# Designing a nanobody against a Spirosoma DUF4890 protein

The surface covered by the nanobody in this study was a mostly helical patch, mixing charged and uncharged side chains, on a DUF4890 domain-containing protein from Spirosoma. Every structure and outcome came from computer prediction rather than measurement.

Target sequence, possibly one domain of the protein: MGRHRGMQPYQAADPTTRAQRMTDQMAKQLSLDEATSKKVYDLTLARAQKVDAIQKGTDDNKAKNQALKANADEFKSKLKGILTPDQFTKFESMRGRMGRGRGNSGPDGDKDSKDQK

Starting nanobody: QVQLQESGGGLVQAGGSLRLSCTVSGRISVSSVLGWFRQAAGKGREFVAAMQWIIEKTYHTDSVKGRFTISKDSAKNTMYLQMNSLKPEDTAVYYCAHTYDSGGPFNPASYDNWGQGTQVTVSS

The two are predicted to dock like this:
């Protein structure tokens, strides 16, 4: 009830805008050239459109989650074919927070000596 | 920073054609839009055409649609404006401009970098 005013559902950006933002971030962080950026944009747009189609559909949540994971896996597989190995390695490190030395709970994971990047 | 330099302006008779060039240097992103604007004497800058550089989506104002064509040559880092069927009312200083804000290609206030302009004069 109290979130009616001021709430911004995730419709603030259409799939084209989402794909432009993501591709721009990738191009900056991975130093993509123009041709690679266009390929990444096309792939990112296709992924974003498919996310919207899956979410709009009438499947139950479990089926939607499976479809979203398959979409993400397909995107990553195609992206690996577009990026150089170094770029793809850097892409994967950006998507995870895994700096090293953490990643799992456990006694060591509770200690925050910060920042091992 | 993005830097822009126009060329190709001149004097042409009504009905004639002219091609403007805009050489672009600096960092271009997928959000980058390159635009052509024109300013007739005593008036503000008016949108003519624009292109999202990397994704190549184009825009034209209605009065030039079908007569003006925007294009690029990525190898030369150059945007073009091919102007056909020119009319005296097309007389203006033409500017190319760049912005990283792809949501507002029509508004000159959205553009951060501008060329020096090139004069196009269409005589009757």
């Amino acid at each position: 009830m109290g979130r009616h005013r001021g709430m911004q559902p995730y419709q603030a950006a259409d799939p084209t805008t989402r794909a432009q933002r993501m591709t721009d971030q990738m191009a900056k962080q991975l130093s993509l050239d123009e041709a690679t950026s266009k390929k990444v944009y096309d792939l990112t747009l296709a992924r974003a459109q498919k996310v919207d189609a899956i979410q709009k559909g009438t499947d139950d949540n479990k089926a939607k989650n499976q479809a979203l994971k398959a979409n993400a896996d397909e995107f990553k597989s195609k992206l690996k074919g577009i990026l150089t190995p170094d770029q793809f390695t850097k892409f994967e490190s950006m998507r995870g927070r895994m700096g090293r030395g953490r990643g799992n709970s456990g006694p060591d994971g509770d200690k925050d000596s910060k920042d091992q990047k | 920073q993005v830097q822009l330099q126009e060329s190709g302006g001149g004097l042409v008779q009504a009905g004639g054609s002219l091609r403007l060039s805009c050489t672009v240097s600096g960092r271009i992103s997928v959000s980058s839009v390159l635009g052509w604007f024109r300013q007739a004497a005593g008036k503000g800058r008016e949108f003519v055409a624009a292109m999202q550089w990397i994704i190549e989506k184009t825009y034209h104002t209605d009065s030039v649609k079908g007569r003006f064509t925007i294009s690029k040559d990525s190898a030369k880092n150059t945007m073009y404006l091919q102007m056909n069927s020119l009319k005296p009312e097309d007389t203006a200083v033409y500017y190319c401009a760049h912005t990283y804000d792809s949501g507002g290609p029509f508004n000159p206030a959205s553009y951060d970098n501008w060329g020096q302009g090139t004069q196009v004069t269409v005589s009757s």

Residues are numbered sequentially along each chain, not by an antibody scheme. Each round made substitutions in the current lead, the best design so far, and was compared with it. The first lead was the starting nanobody, which the model could not place confidently on the target.

## The three CDR loops

Round 1 changed S to Y at position 29 in CDR1, W to V at 53 and I to T at 54 in CDR2, and S to H at 102 in CDR3. Predicted binding was weaker. Neither design had a dependable pose, so contacts could not explain the difference.

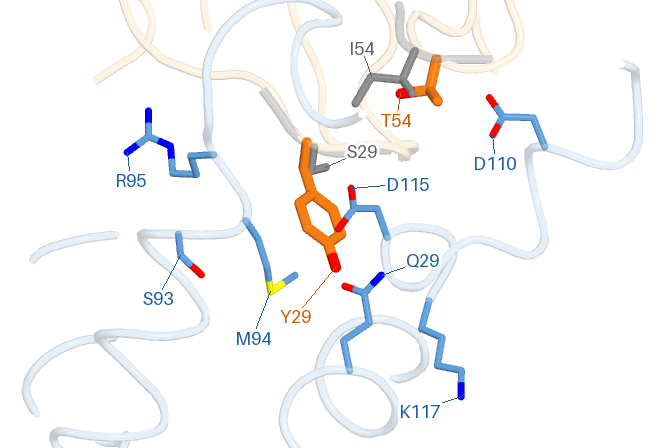
S to Y at 29 and I to T at 54 near target Q29, M94 and R95, with the old binder laid onto the new pose, old side chains gray, new ones orange and target residues blue. Throughout, dashed lines are the polar contacts of just the one model drawn; the text goes by what most predictions agree on, which may be fewer bonds.

Round 2 combined W to E at position 53 with S to Y at 102, and ranked worse. An aromatic ring left CDR2 and another entered CDR3, but the placement remained uncertain.

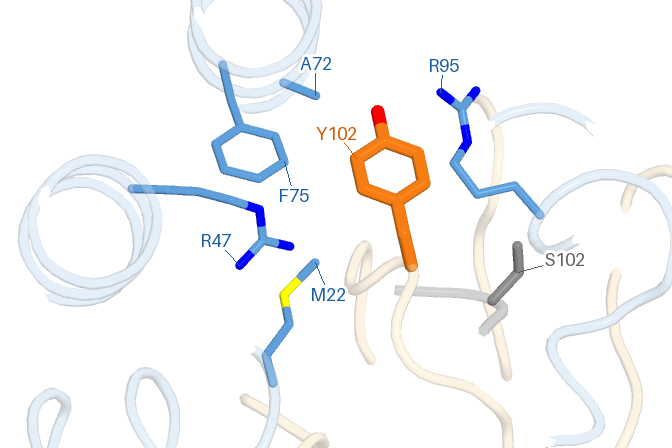
S to Y at 102 near target M22, R47 and F75, with the old binder laid onto the new pose.

In round 3, V to N at position 30 and I to M at 55 were disfavored by the calculation. These made CDR1 more polar and a CDR2 side chain more flexible, again without yielding a reliable complex.

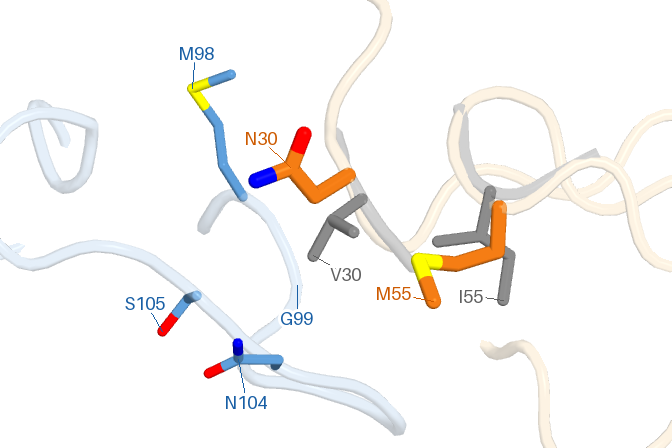
V to N at 30 and I to M at 55 near target M98, G99 and N104, with the old binder laid onto the new pose.

Round 4 introduced I to F at position 54, I to L at 55, D to N at 101 and P to N at 105. The variant was expected to be a weaker binder. CDR3 lost a charge and a rigid proline, but with the pose unresolved, no substitution could be singled out.

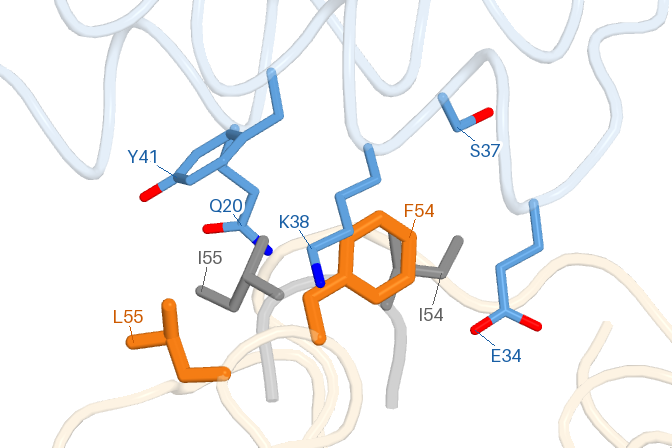
I to F at 54 and I to L at 55 near target E34, K38 and Y41.

Round 5 changed V to A at position 30, W to M at 53, and I to T at both 54 and 55, and was predicted to bind more weakly. All four reduced hydrophobic bulk, though no trustworthy pose linked this to the result.

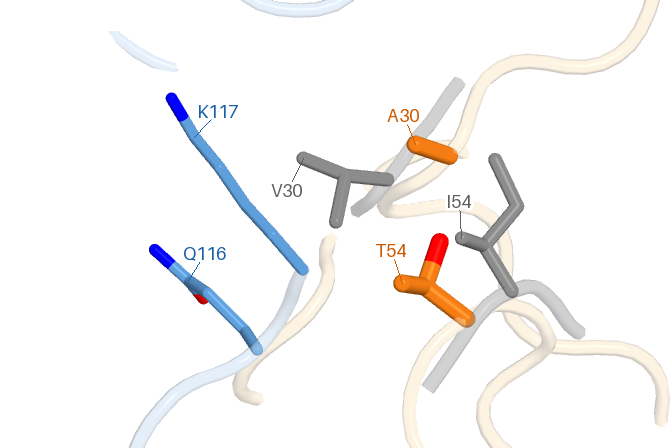
V to A at 30 and I to T at 54 near target Q116 and K117, with the old binder laid onto the new pose.

Round 6 paired I to L at position 55 with S to T at 102. It ranked better and became the current lead. A confident pose emerged, with binder L55 resting against target Y41 while binder T102 packed against target Q20 and hydrogen-bonded to it. Leucine suits an aromatic neighbor, and threonine offers both a hydroxyl and a methyl group. Neither earned sole credit, and L55 had not been sufficient among the substitutions of round 4.

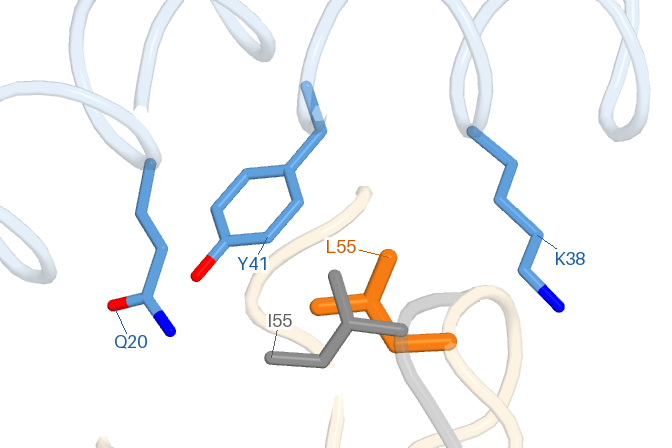
I to L at 55 with target Q20, K38 and Y41.

## The loops facing target residues 20 to 41

Round 7 changed V to N at position 30, S to N at 31, W to N at 53 and L to M at 55. Predicted binding was far weaker, and the pose became unreliable. In the lead, binder V30 had nestled among target Q20, T23, D24 and Y41, with its backbone hydrogen-bonded to D24. Binder S31 and W53 had hydrogen-bonded to target D24 and E34, respectively. Disturbing these along with L55 probably removed too much support.

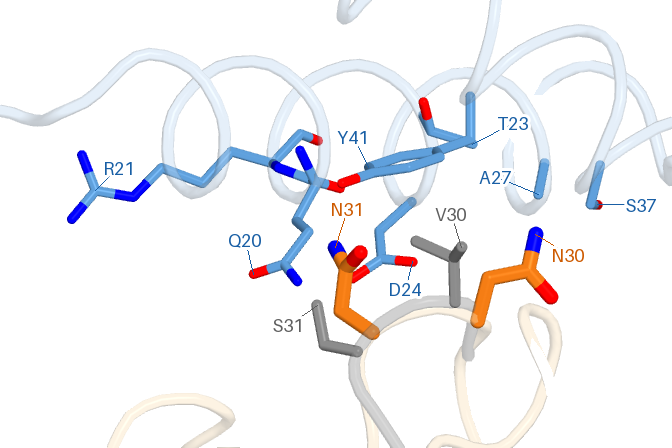
V to N at 30 and S to N at 31 near target T23, D24 and Y41, with the variant laid onto the earlier pose.

Round 8 made S to N at position 29, V to S at 30, L to V at 55 and T to V at 102, and ranked far worse. No clear placement survived. Binder S29 had hydrogen-bonded to target D24, and valine at 102 could not replace the hydroxyl that had engaged target Q20. Smaller side chains at 30 and 55 may also have loosened the packing on target Y41.

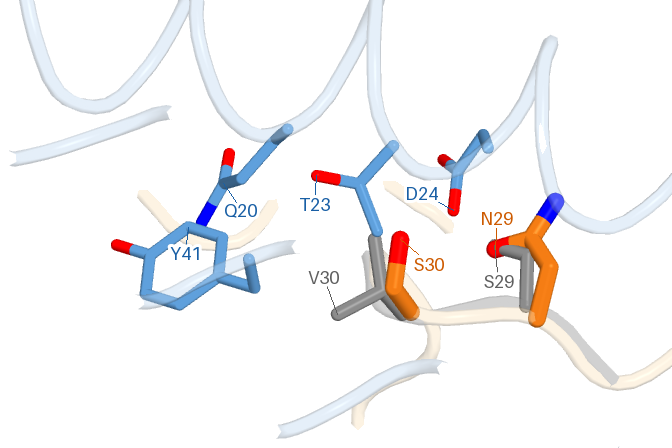
V to S at 30 and S to N at 29 near target Q20, D24 and Y41, with the variant laid onto the earlier pose.

In round 9, W to Y at position 53 and I to W at 54 gave a design expected to be a weaker binder. Binder W53 had hydrogen-bonded to target E34, while binder I54 lay against target E34 and K38. The model was unsure of the variant's pose. Tyrosine may have misplaced the hydrogen-bond donor, or tryptophan may have crowded the helix.

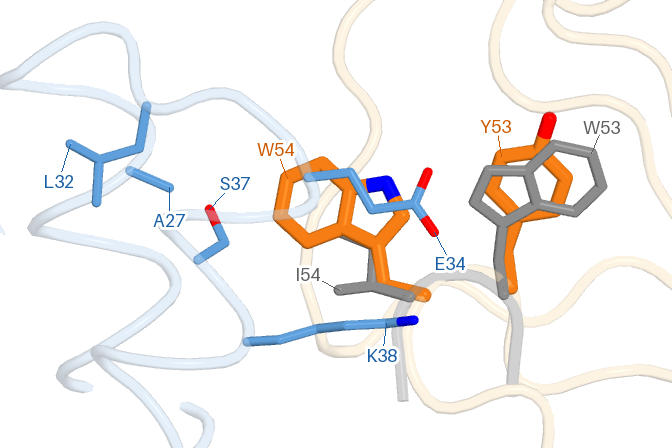
I to W at 54 and W to Y at 53 near target L32, E34 and K38.

Round 10 tested S to D at position 29 alone, and the calculation disfavored it. The serine had touched and hydrogen-bonded to target D24. The nanobody now docked differently, with its D29 against target R95 and hydrogen-bonded to the backbone of target G96. Repulsion between the two aspartates was a plausible reason for the move.

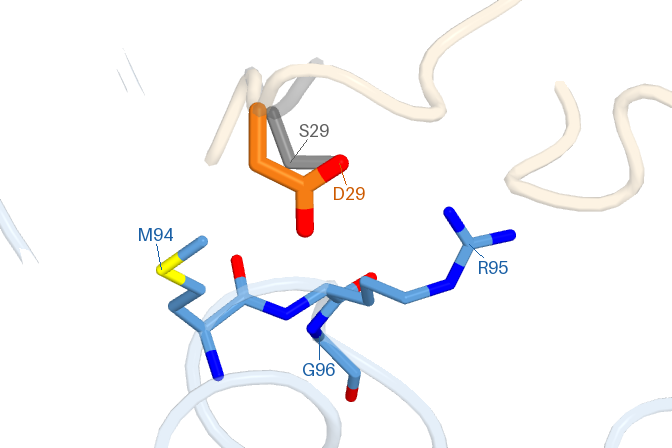
S to D at 29 with target M94, R95 and G96, with the old binder laid onto the new pose.

With V to E at position 30, the round 11 design was predicted to bind far more weakly. The valine's contacts with target Q20, T23, D24 and Y41 gave way to an uncertain pose. This single substitution suggested that the site poorly tolerated a longer, negatively charged side chain beside target D24.

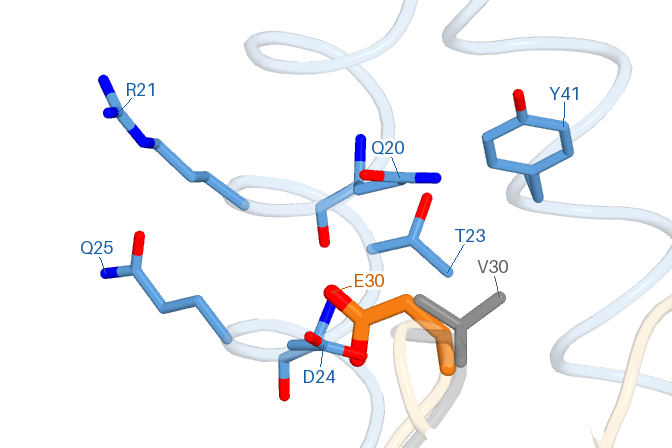
V to E at 30 near target T23, D24 and Y41, with the variant laid onto the earlier pose.

Round 12 combined R to V at position 27, S to A at 29, I to M at 54 and L to I at 55. It ranked far worse and could not be placed confidently. Binder R27 had leaned on target K28, and alanine at 29 lacked the hydroxyl that had reached target D24. Both CDR2 side chains stayed hydrophobic but changed shape against target E34, K38 and Y41. Any of these changes could have contributed.

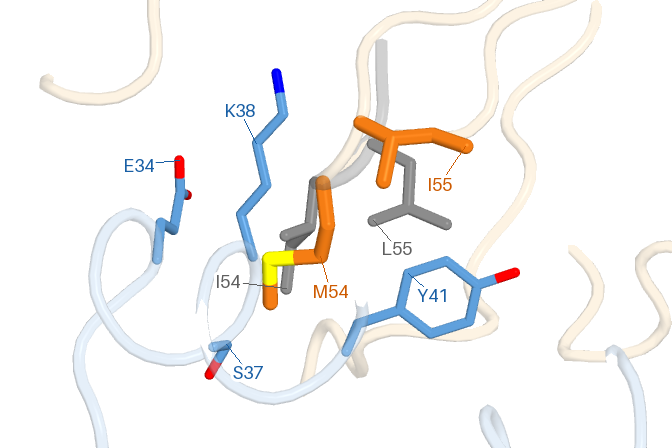
I to M at 54 and L to I at 55 near target E34, K38 and Y41, with the variant laid onto the earlier pose.

Round 13 changed only S to Y at position 29. Predicted binding was far stronger, and this design became the current lead. In place of serine's hydrogen bond to target D24, the tyrosine lay across target D24, A27 and K28. The pose shifted, bringing binder V30 against target S37, while binder K72 lost a salt bridge and binder S74 a hydrogen bond, both to target E34. Broader packing by the ring apparently outweighed those losses. The same substitution had not rescued round 1, where the other loops differed.

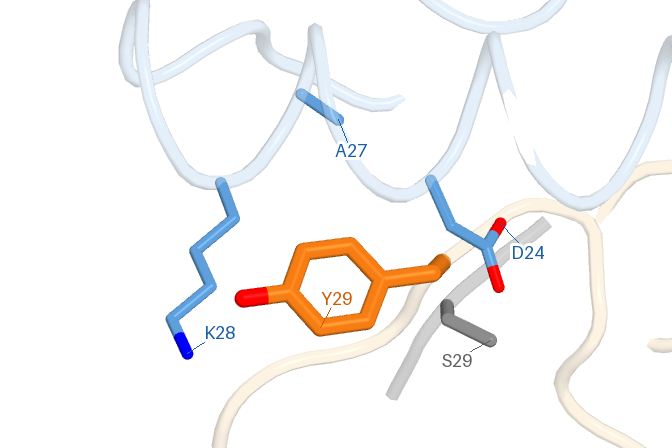
S to Y at 29 with target D24, A27 and K28.

Round 14 paired V to H at position 30 with T to N at 102, and was strongly disfavored by the calculation. Binder V30 had fitted among target Q20, T23, S37 and Y41, and binder T102 had engaged target Q20. The pose was no longer dependable, perhaps because histidine was too large and polar for that space, although the asparagine may have shared responsibility.

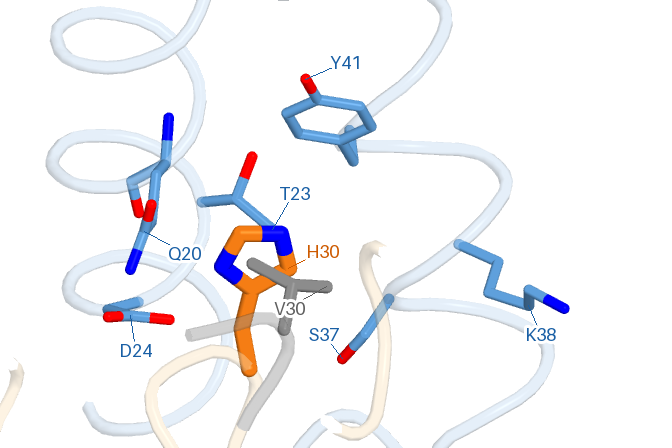
V to H at 30 near target Q20, T23, S37 and Y41.

Round 15 changed Y to S at position 29 and L to T at 55, giving what was expected to be a far weaker binder with no settled pose. It removed the ring covering target D24, A27 and K28, along with the leucine that by then touched both K38 and Y41 on the target. Undoing round 13 probably explained at least part of the drop.

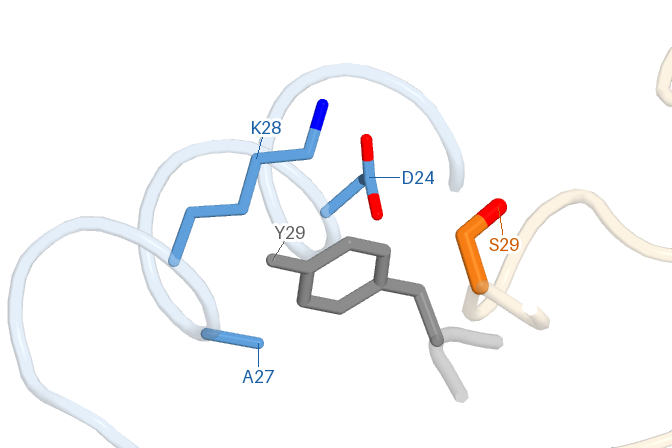
Y to S at 29 with target D24, A27 and K28.

## CDR3 and its neighboring loops

In round 16, Y to Q at position 100 left predicted binding essentially unchanged, and the substitution was not retained. The tyrosine had made no consistent target contact, whereas the glutamine hydrogen-bonded to target D24. An exposed hydrogen bond competes with water, which may explain why it added so little.

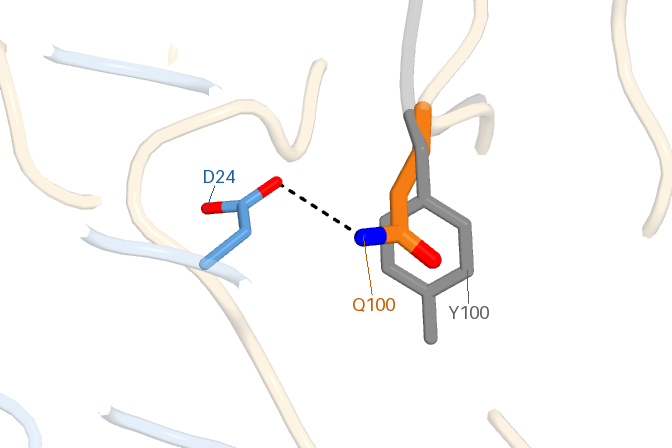
Y to Q at 100 with target D24.

Round 17 made I to L at position 28 and I to P at 54, and ranked far worse, with an unreliable pose. Binder I28 had only grazed target E34, whereas binder I54 had packed against target E34 and K38. Proline, which constrains the backbone, was the likelier cause, but it was not tested alone.

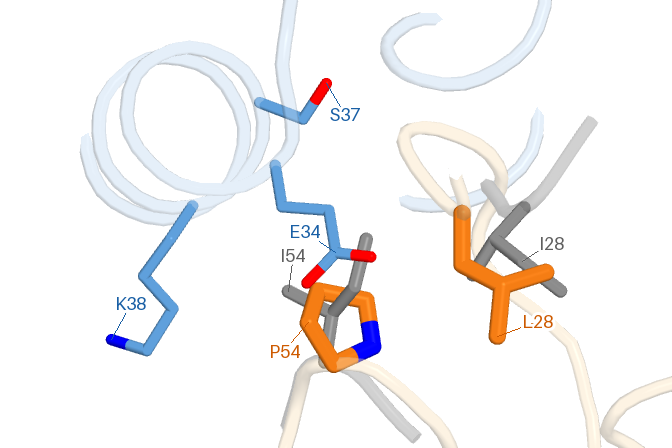
I to P at 54 and I to L at 28 near target E34, S37 and K38, with the variant laid onto the earlier pose.

Round 18 changed Y to Q at position 100, T to S at 102, F to R at 106 and S to R at 110. The design was predicted to bind more tightly and became the current lead. Binder Q100 again hydrogen-bonded to target D24, and binder S102 kept the hydrogen bond to target Q20 without threonine's packing. Binder R27 gained a hydrogen bond to the backbone of target L32. Positions 106 and 110 made no lasting target contact before or after. Since Q100 alone had been neutral, the other substitutions or their combination presumably mattered, but the contacts did not establish how.

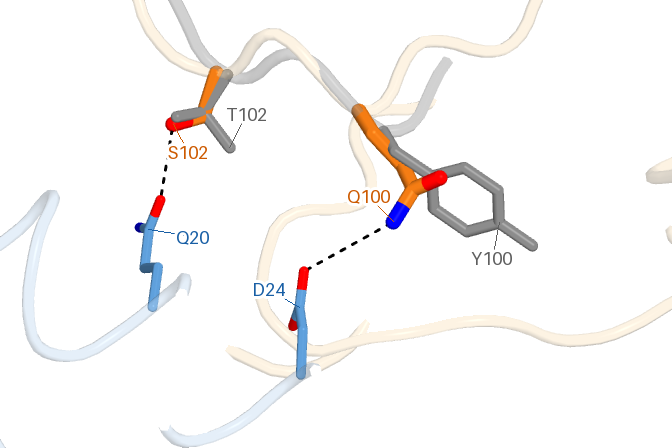
T to S at 102 and Y to Q at 100 with target Q20 and D24.

## The complete interface

The round 18 design was the best overall, with a confident predicted interface, and ranked far better than the start. It carried Y29, L55, Q100, R106 and R110, while position 102 had returned to serine.

Final nanobody: QVQLQESGGGLVQAGGSLRLSCTVSGRIYVSSVLGWFRQAAGKGREFVAAMQWILEKTYHTDSVKGRFTISKDSAKNTMYLQMNSLKPEDTAVYYCAHTQDSGGPRNPARYDNWGQGTQVTVSS

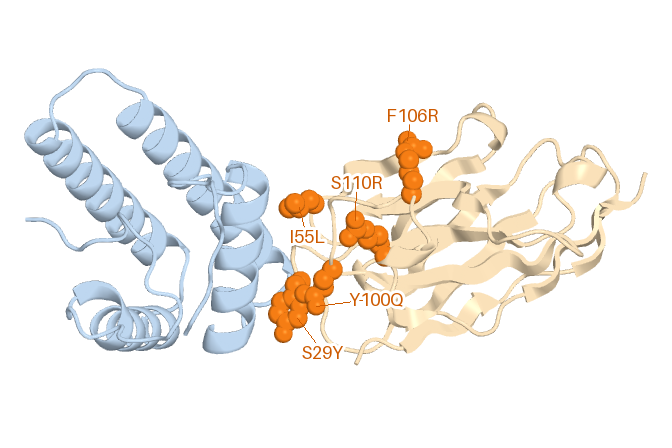
The final complex, with the target pale blue, the binder pale orange and side chains that differ from the start as orange spheres.

The predictions favored an interface built on CDR1. The clearest gain came from tyrosine at binder position 29, spanning target D24, A27 and K28. Beside it they favored a compact hydrophobic valine at 30, among target Q20, T23, S37 and Y41. Binder S31 and the backbone of V30 hydrogen-bonded to target D24, while binder R27 reached the target backbone at A27 and L32.

In CDR2, the preferred arrangement used W53 as a donor to target E34, I54 against target E34 and K38, and L55 against target K38 and Y41, although none was varied alone. In CDR3, a small hydroxyl side chain at 102 suited target Q20, while glutamine at 100 reached target D24 without benefit by itself.

The calculations argued most directly against acidic side chains at binder positions 29 and 30, near target D24. Less conclusively, because they came in combinations, they disfavored polar replacements for V30, proline or large aromatics at 54, and shorter side chains at 55.